# Replacements in a minibinder directed at a DUF3052 domain-containing protein

The surface covered by the binder, on a DUF3052 domain-containing protein from Actinomycetes, consisted of strands bearing small, mostly nonpolar side chains, flanked by helices and loops rich in lysine and arginine. The 65-residue starting design met it mainly through its first helix and a long acidic loop. Every structure and every effect on binding described here was predicted by computation rather than measured.

Target sequence: MGSGIVGRAGYSGTPLARKLGVKPGHRLVILAAPPGWAVPELPEGVEPVHIPDLRTDGTDGTATGDGGDGGGLAAIDVCVAFCRREVDVHAAVAAVAEAIRPAGALWIAWPRRAAGHRSDVSENLIREVALPRGLVDTKVAALDENWSGLKVVWRREHR

Starting binder sequence: ENYRIYRFDNREEMLEAMRRYYELLGVDFDEEEVEEDPYPSVEYYYNYEDDGWYYRFSGYSLEEQ

This is the structural model for those sequences.
């Protein structure tokens, strides 16, 4: 019986990209990440776009080119937005919600309490911001030792 | 926070319950995003001591407003 066997304090073999749902060819956008933060071992065809803050004016430089009516971020499959304060959650949802329509996902990342961090961001706050817009949370996970994440997506009836 | 935690005897039973819950929410379920190893997630995890798979059903119930 090996329940007490001294072994390595290892993490699971699940890569962060898989945990986030990043698939080959996906458009991955990362907002306001800590310096040097990145998703390792990305699938083929994924070139992440790193944007340093949550306040985008809707022009991220990925316009389709057919008239310049790019109303900001478009066609995001997975977004990870780092939120430290309540205002950041509002900004992230406002900036990203339409860009993940119809089938993309927004991960709101916030400082993990288990790592001793303090923040006014919580699961309940994220839900309070997201649910009235027609988004729903489907998954919560530790993204790394310092960050928790909550995945929100559009319900089918709101797509 | 409104949620419930359930224990399943194996991963496949947990996945089936998750699939049914996602269907009630009206969202697509992707089992590839469910971790197979015991790295802790607050949503689900495997407990070595009782060989149980645990899932925290979060979000709102479609039947309770």
């Amino acid at each position: 019986m090996g329940s007490g066997i001294v072994g390595r304090a290892g993490y699971s073999g699940t890569p962060l990209a898989r945990k986030l749902g990043v698939k080959p060819g996906h458009r991955l956008v990362i907002l306001a990440a800590p310096p040097g933060w990145a998703v390792p071992e990305l699938p083929e065809g994924v070139e992440p776009v790193h944007i340093p803050d949550l306040r985008t004016d809707g022009t991220d430089g990925t316009a389709t080119g057919d008239g310049g009516d790019g109303g900001g971020l478009a066609a995001i499959d997975v977004c990870v937005a780092f939120c430290r304060r309540e205002v950041d959650v509002h900004a992230a949802v406002a900036a990203v919600a339409e860009a993940i329509r119809p089938a993309g996902a927004l991960w709101i990342a916030w400082p993990r309490r288990a790592a001793g961090h303090r923040s006014d961001v919580s699961e309940n706050l994220i839900r309070e911001v997201a649910l009235p817009r027609g988004l729903v949370d489907t998954k919560v996970a530790a993204l790394d030792e310092n960050w928790s994440g909550l995945k929100v997506v559009w319900r089918r009836e709101h797509r | 926070e409104n949620y419930r935690i359930y224990r399943f005897d194996n991963r496949e039973e947990m996945l089936e319950a998750m699939r049914r819950y996602y269907e009630l929410l009206g969202v697509d379920f992707d089992e590839e995003e469910v971790e197979e190893d015991p790295y802790p997630s607050v949503e689900y995890y495997y407990n070595y001591e009782d060989d149980g798979w645990y899932y925290r059903f979060s979000g709102y119930s479609l039947e309770e407003q």

Each variant was made from, and compared with, the parent sequence, meaning the best design at that point. All replacements were in the binder, and residues belong to the binder unless assigned to the target.

(1) In p.Glu35Gln + p.Glu36Asp + p.Leu62Gly, the replaced loop glutamates had formed salt bridges with target Lys19 and Arg18, respectively, while Leu62 had lacked a stable contact. Predicted binding was reduced. The variant could not be placed reliably, possibly because one acid was neutralized and the other shortened.

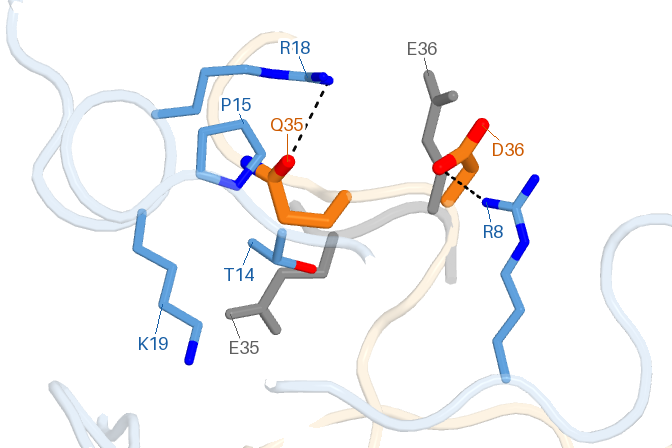
Replacement p.Glu35Gln + p.Glu36Asp near target Thr14, Arg18 and Lys19, with old side chains in gray, new ones in orange and target residues in blue. Each close-up shows one of several predicted models, with close polar atoms joined by dashes; the text follows the consensus of the predictions, so the two can differ.

(2) Before p.Val27Ala + p.Glu33Ile + p.Glu43Arg, loop residue Val27 had rested against target Thr138 and Val153, Glu33 had paired with target Lys151, and Glu43 had lain against target Lys139 and Val140. The variant was predicted to bind more weakly. No dependable complex emerged; lost packing and a less acidic loop facing lysines were both plausible causes.

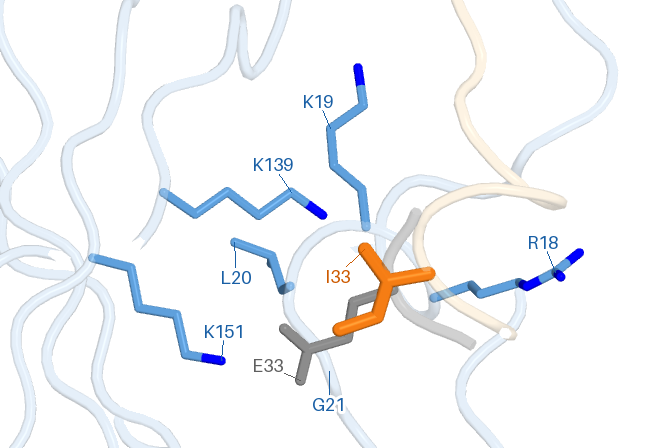
Replacement p.Glu33Ile, overlaid on the parent pose, near target Gly21, Lys139 and Lys151.

(3) The combination p.Asp28Leu + p.Val34Ala + p.Ser58Glu replaced a loop aspartate that had bridged target Arg156 and Arg159, along with two residues that had only grazed the target. It was predicted to weaken binding. The binder's position became uncertain, perhaps because leucine could not pair with either arginine.

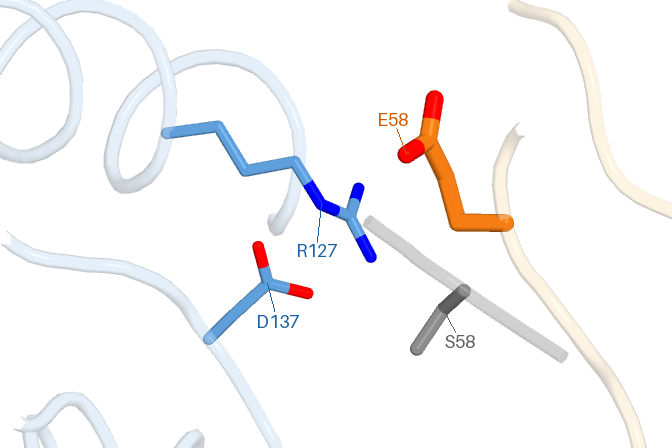
Replacement p.Ser58Glu, overlaid on the parent pose, near target Arg127 and Asp137.

(4) In p.Asn2Asp + p.Glu43Thr + p.Tyr60Arg, Asn2 had made no lasting contact, Glu43 had touched target Lys139 and Val140, and Tyr60, in the second helix, had brushed target Leu131. Predicted binding was greatly improved, and this variant became the parent sequence. The binder shifted, and Thr43 formed both main-chain and side-chain hydrogen bonds to the backbone of target Val140. Arg60 lay against target Asn124 and paired with target Glu128. Threonine favors extended conformations and probably suited the target strand, although its contribution was not isolated.

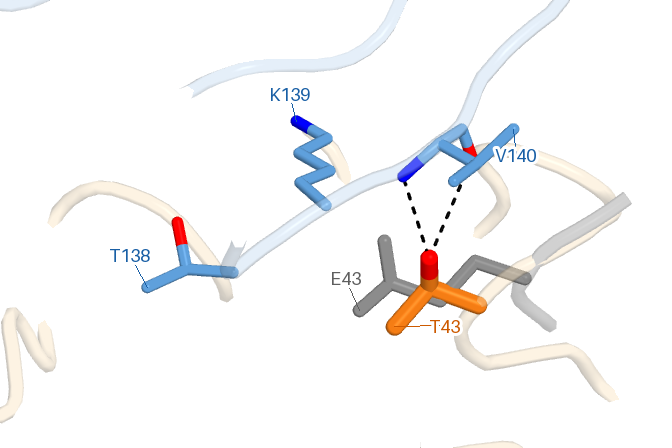
Replacement p.Glu43Thr beside target Thr138, Lys139 and Val140.

(5) Variant p.Tyr39Asp + p.Ser41Glu + p.Glu64Val altered a loop tyrosine that had touched target Ser12, a serine without a regular partner, and a second-helix glutamate that had leaned on target Leu131. Predicted binding was sharply reduced. None of the new side chains held a contact, and in the shifted complex Asp37 lost its salt bridge to target Lys139, suggesting a wider disturbance of the loop.

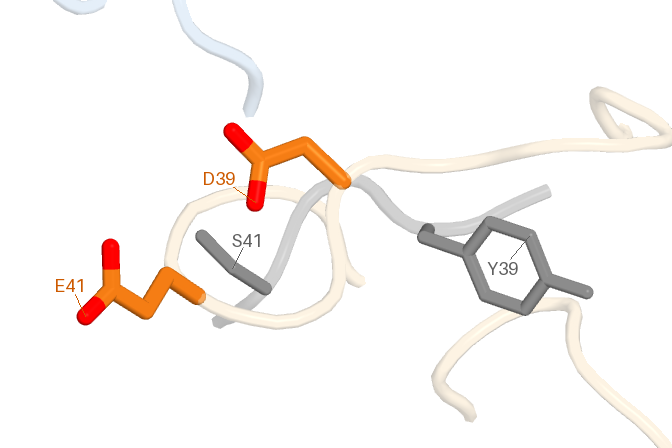
Replacement p.Tyr39Asp + p.Ser41Glu, with the parent overlaid on the new pose and no target residue near enough to draw.

(6) In p.Leu25Ile + p.Tyr39Asp + p.Glu64Val, the residues touching target Ser12 and Leu131 were replaced again, together with first-helix Leu25, which had contacted target Val136. The variant was predicted to bind much more weakly. It had no reliable placement, and suspicion fell on the two replacements shared with variant 5.

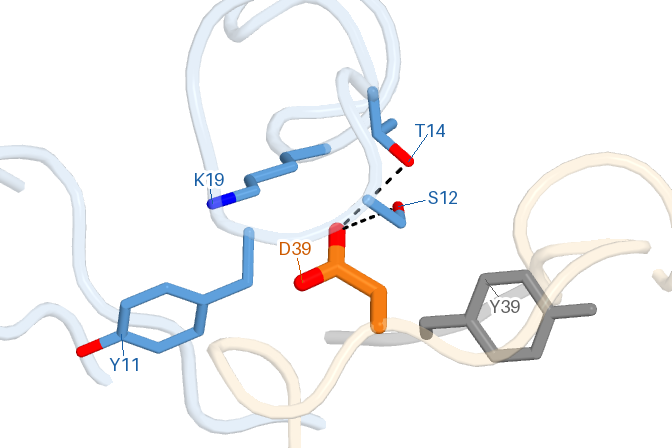
Replacement p.Tyr39Asp near target Tyr11, Ser12, Thr14 and Lys19.

(7) Before p.Leu25His + p.Glu36Met + p.Arg56Leu, Leu25 had contacted target Val136, Glu36 had paired with target Arg18, and third-strand Arg56 had paired with target Glu123. The replacements were predicted to weaken binding considerably. No trustworthy complex was obtained; removing two charged partners and putting a polar ring at a nonpolar contact may each have contributed.

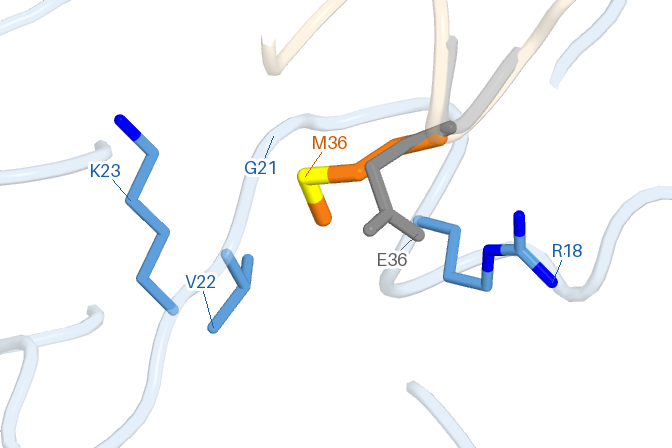
Replacement p.Glu36Met near target Arg18, Gly21 and Lys23.

(8) Variant p.Thr43Glu + p.Ser61Arg + p.Glu64Val changed residues that had, respectively, hydrogen-bonded to target Val140, hydrogen-bonded to target Asp137 and leaned on target Leu131. Predicted binding was greatly reduced. In the shifted complex, Arg61 gained a salt bridge to target Asp137 and Val64 still reached target Leu131, but Glu43 lacked both hydrogen bonds of the threonine. That loss may have outweighed the new charge pair.

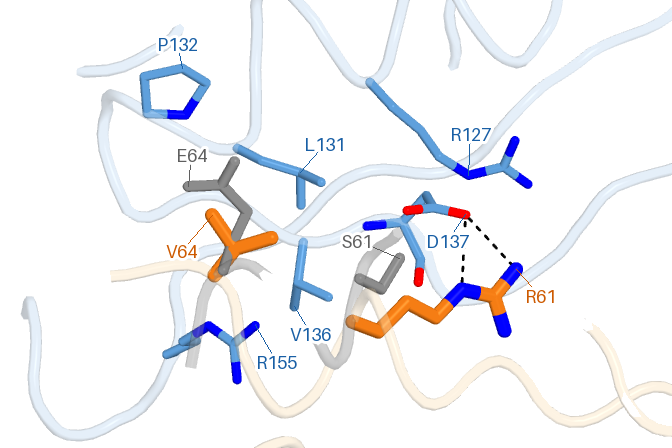
Replacement p.Ser61Arg + p.Glu64Val near target Arg127, Leu131 and Asp137.

(9) In p.Glu23Asp + p.Leu25Ile + p.Phe57Gln, first-helix Glu23 had scarcely reached target Arg156, Leu25 had contacted target Val136, and Phe57 had had no consistent target partner. The variant was predicted to bind more tightly and became the parent sequence. As the binder shifted, Asp23 paired with target Arg156 and Glu35 with target Lys139. Ile25 kept the nonpolar contact and added a backbone hydrogen bond to target Arg155. Better seating of the helix end was a likely explanation.

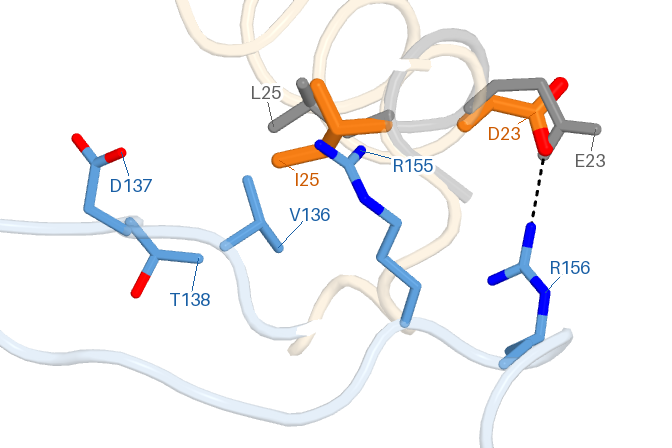
Replacement p.Glu23Asp + p.Leu25Ile beside target Val136, Arg155 and Arg156.

(10) Before p.Glu32Asp + p.Glu35Arg + p.Arg56Lys, Glu32 had grazed target Arg18, while Glu35 and Arg56 had formed salt bridges with target Lys139 and Glu123, respectively. Much weaker binding was predicted. The complex was poorly defined. Two replacements conserved charge, so the reversal at position 35, amid basic target residues, seemed the likeliest cause.

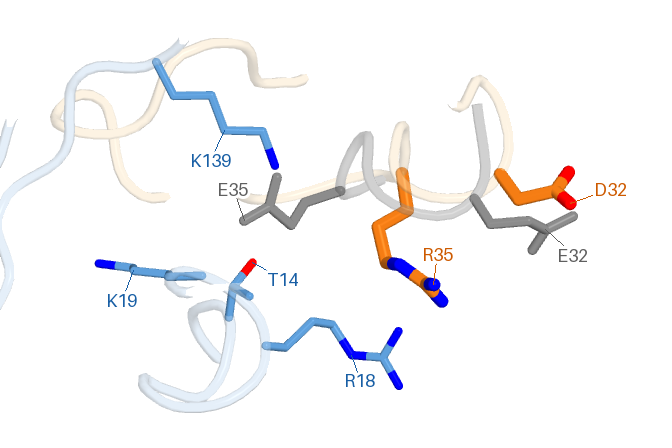
Replacement p.Glu32Asp + p.Glu35Arg near target Arg18, Lys19 and Lys139.

(11) Variant p.Asp2Asn + p.Ile25Leu + p.Thr43Glu restored three starting residues. Asp2 had lacked a stable contact, Ile25 had engaged target Val136 and Arg155, and Thr43 had bonded to target Val140. Predicted binding was strongly reduced. No contacts could be assigned with confidence, but the result agreed with variant 8 in suggesting that glutamate suited position 43 poorly.

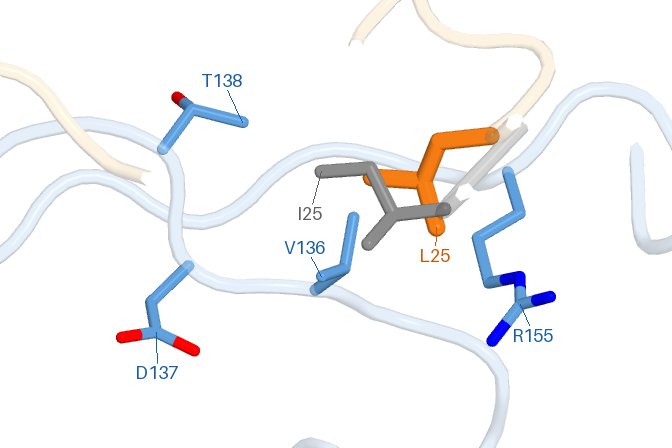
Replacement p.Ile25Leu beside target Val136, Thr138 and Arg155.

(12) In p.Asp23Glu + p.Tyr39Phe + p.Thr43Gly, Asp23 had paired with target Arg156, Tyr39 had touched target Gly10, and Thr43 had engaged target Lys139 and Val140. The combination was predicted to weaken binding greatly. Glu23 lost the salt bridge, and Phe39 lay against target Tyr11 and Ser12. Gly43 kept only the main-chain bond to target Val140, while neighboring Val42 lost its own, suggesting that the threonine side chain had helped to organize this segment.

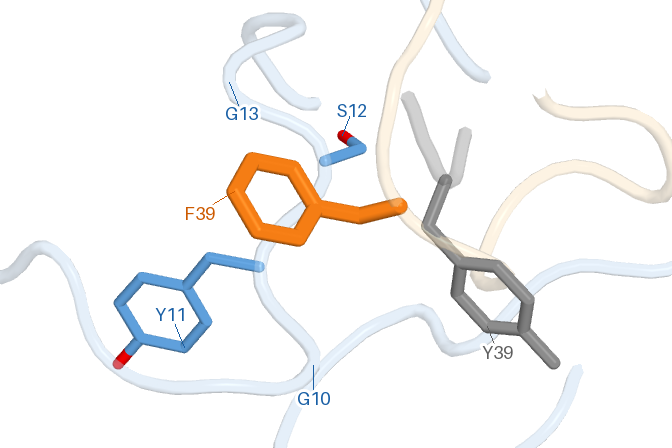
Replacement p.Tyr39Phe near target Gly10, Tyr11 and Ser12.

(13) Before p.Val27Leu + p.Glu35Ile + p.Ser61Arg, Val27 had fitted against target Thr138 and Val153, Glu35 had paired with target Lys139, and Ser61 had hydrogen-bonded to target Asp137. The variant was predicted to bind far more weakly. Its placement was unresolved; added bulk at positions 27 and 61, or loss of the acid, could have been responsible.

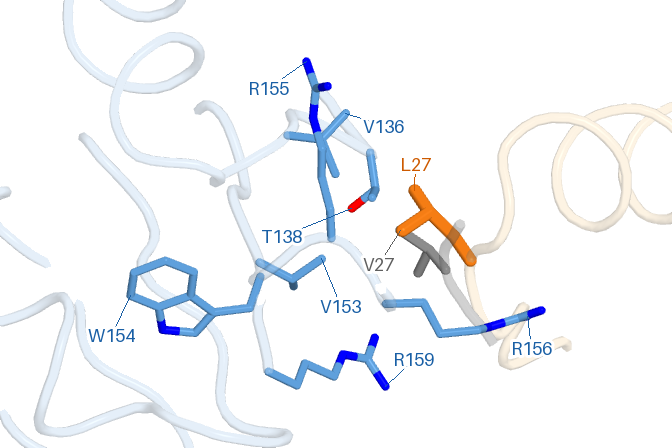
Replacement p.Val27Leu near target Val136, Thr138 and Val153.

(14) Variant p.Asp2Ile + p.Glu35Gln + p.Thr43Tyr replaced an aspartate with no regular contact, the glutamate paired with target Lys139 and the threonine bonded to target Val140. Predicted binding was markedly reduced. No reliable arrangement was found. Glutamine could not preserve the salt bridge, and tyrosine was perhaps too large to sit close to the target backbone.

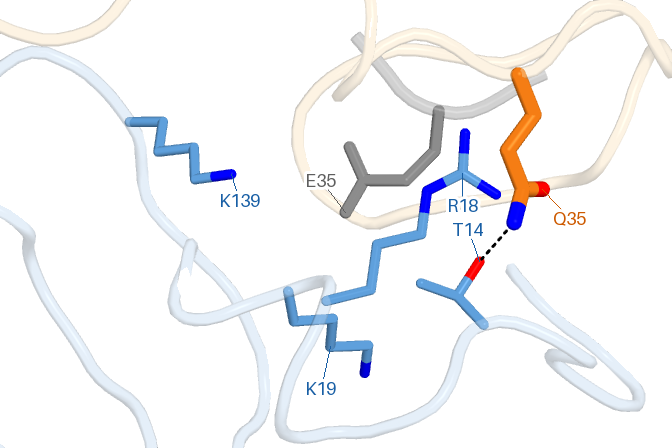
Replacement p.Glu35Gln near target Thr14, Arg18, Lys19 and Lys139.

(15) In p.Arg20Lys + p.Ser41Glu + p.Val42Asn, Arg20 had made no lasting contact, Ser41 had touched target Lys139 and Ala141, and Val42 had shared a main-chain hydrogen bond with target Val140. Predicted binding was improved, and the variant became the parent sequence. Glu41 formed a salt bridge with target Arg112, and Asn42 rested on target Ala141 while hydrogen-bonding to the backbone of target Ala142. These gains apparently outweighed losses that included the bridge from Arg60 to target Glu128. Glu41 had found no partner in variant 5, so its value probably depended on the surrounding sequence.

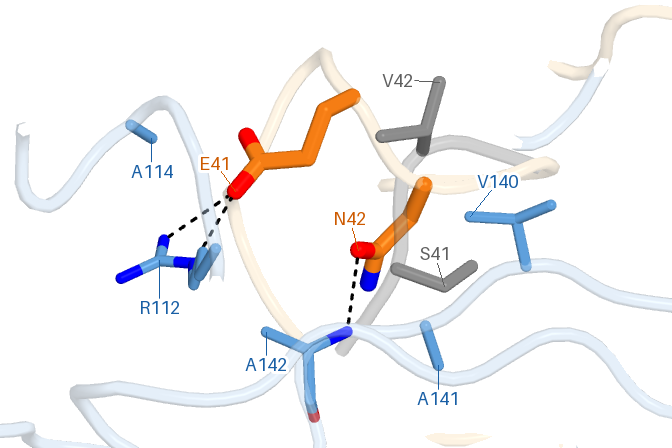
Replacement p.Ser41Glu + p.Val42Asn near target Arg112, Ala141 and Ala142, with the parent overlaid on the new pose.

(16) Variant p.Glu32Ile + p.Glu35Gln + p.Asp37Asn changed three loop acids that had paired with target Lys23, Lys139 and Lys19, respectively. It was predicted to bind much more weakly. The binder could not be positioned with confidence, most likely because the loop no longer complemented this cluster of positive charges.

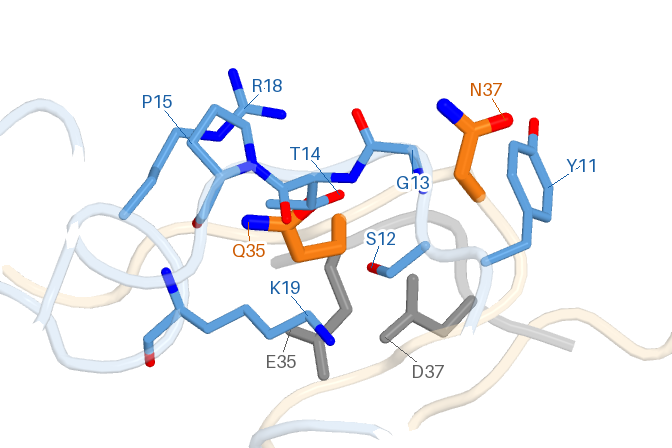
Replacement p.Glu35Gln + p.Asp37Asn, overlaid on the parent pose, near target Thr14, Arg18 and Lys19.

The best design was variant 15, which also carried the replacements of variants 4 and 9. Its interface was modelled with confidence, and it was predicted to bind far more tightly than the starting design.

Final binder sequence: EDYRIYRFDNREEMLEAMRKYYDLIGVDFDEEEVEEDPYPENTYYYNYEDDGWYYRQSGRSLEEQ

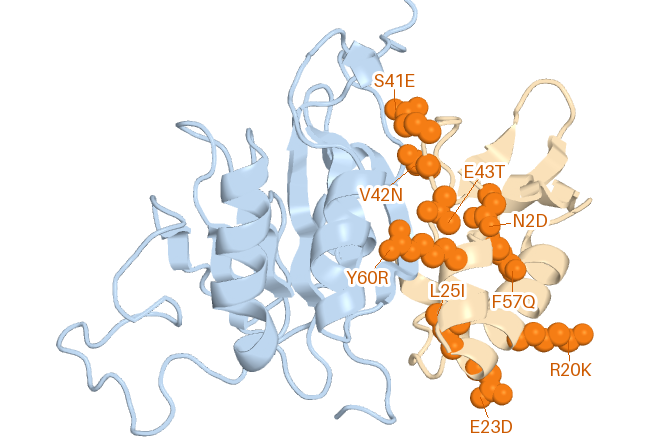
The whole final complex, with the target in pale blue, the binder in pale orange and side chains differing from the start as orange spheres.

Overall, the predictions favored an acidic binder loop spread across the target's basic residues. Asp30 and Glu32 met target Lys23, Glu33 met target Lys151, Glu35 met target Lys139, Asp37 met target Lys19, and Glu41 met target Arg112. Around the end of the first helix, Asp23 and Asp28 engaged target Arg156. Along the target strand, the predictions favored compact polar side chains able to hydrogen-bond to exposed backbone, namely Thr43 at target Val140 and Asn42 at target Ala142. The preferred design also had branched nonpolar residues at positions 25 and 27, a small hydroxyl side chain at 61 for target Asp137, and arginine at 56 for target Glu123.

The predictions argued against neutralizing or reversing the loop acids, especially Glu35, and against glutamate, glycine or tyrosine in place of Thr43. Resizing Val27, replacing Tyr39 or Arg56, and introducing Arg61 or Val64 also occurred only in variants with reduced predicted binding. Because every variant carried three replacements, these preferences for individual positions remained inferences.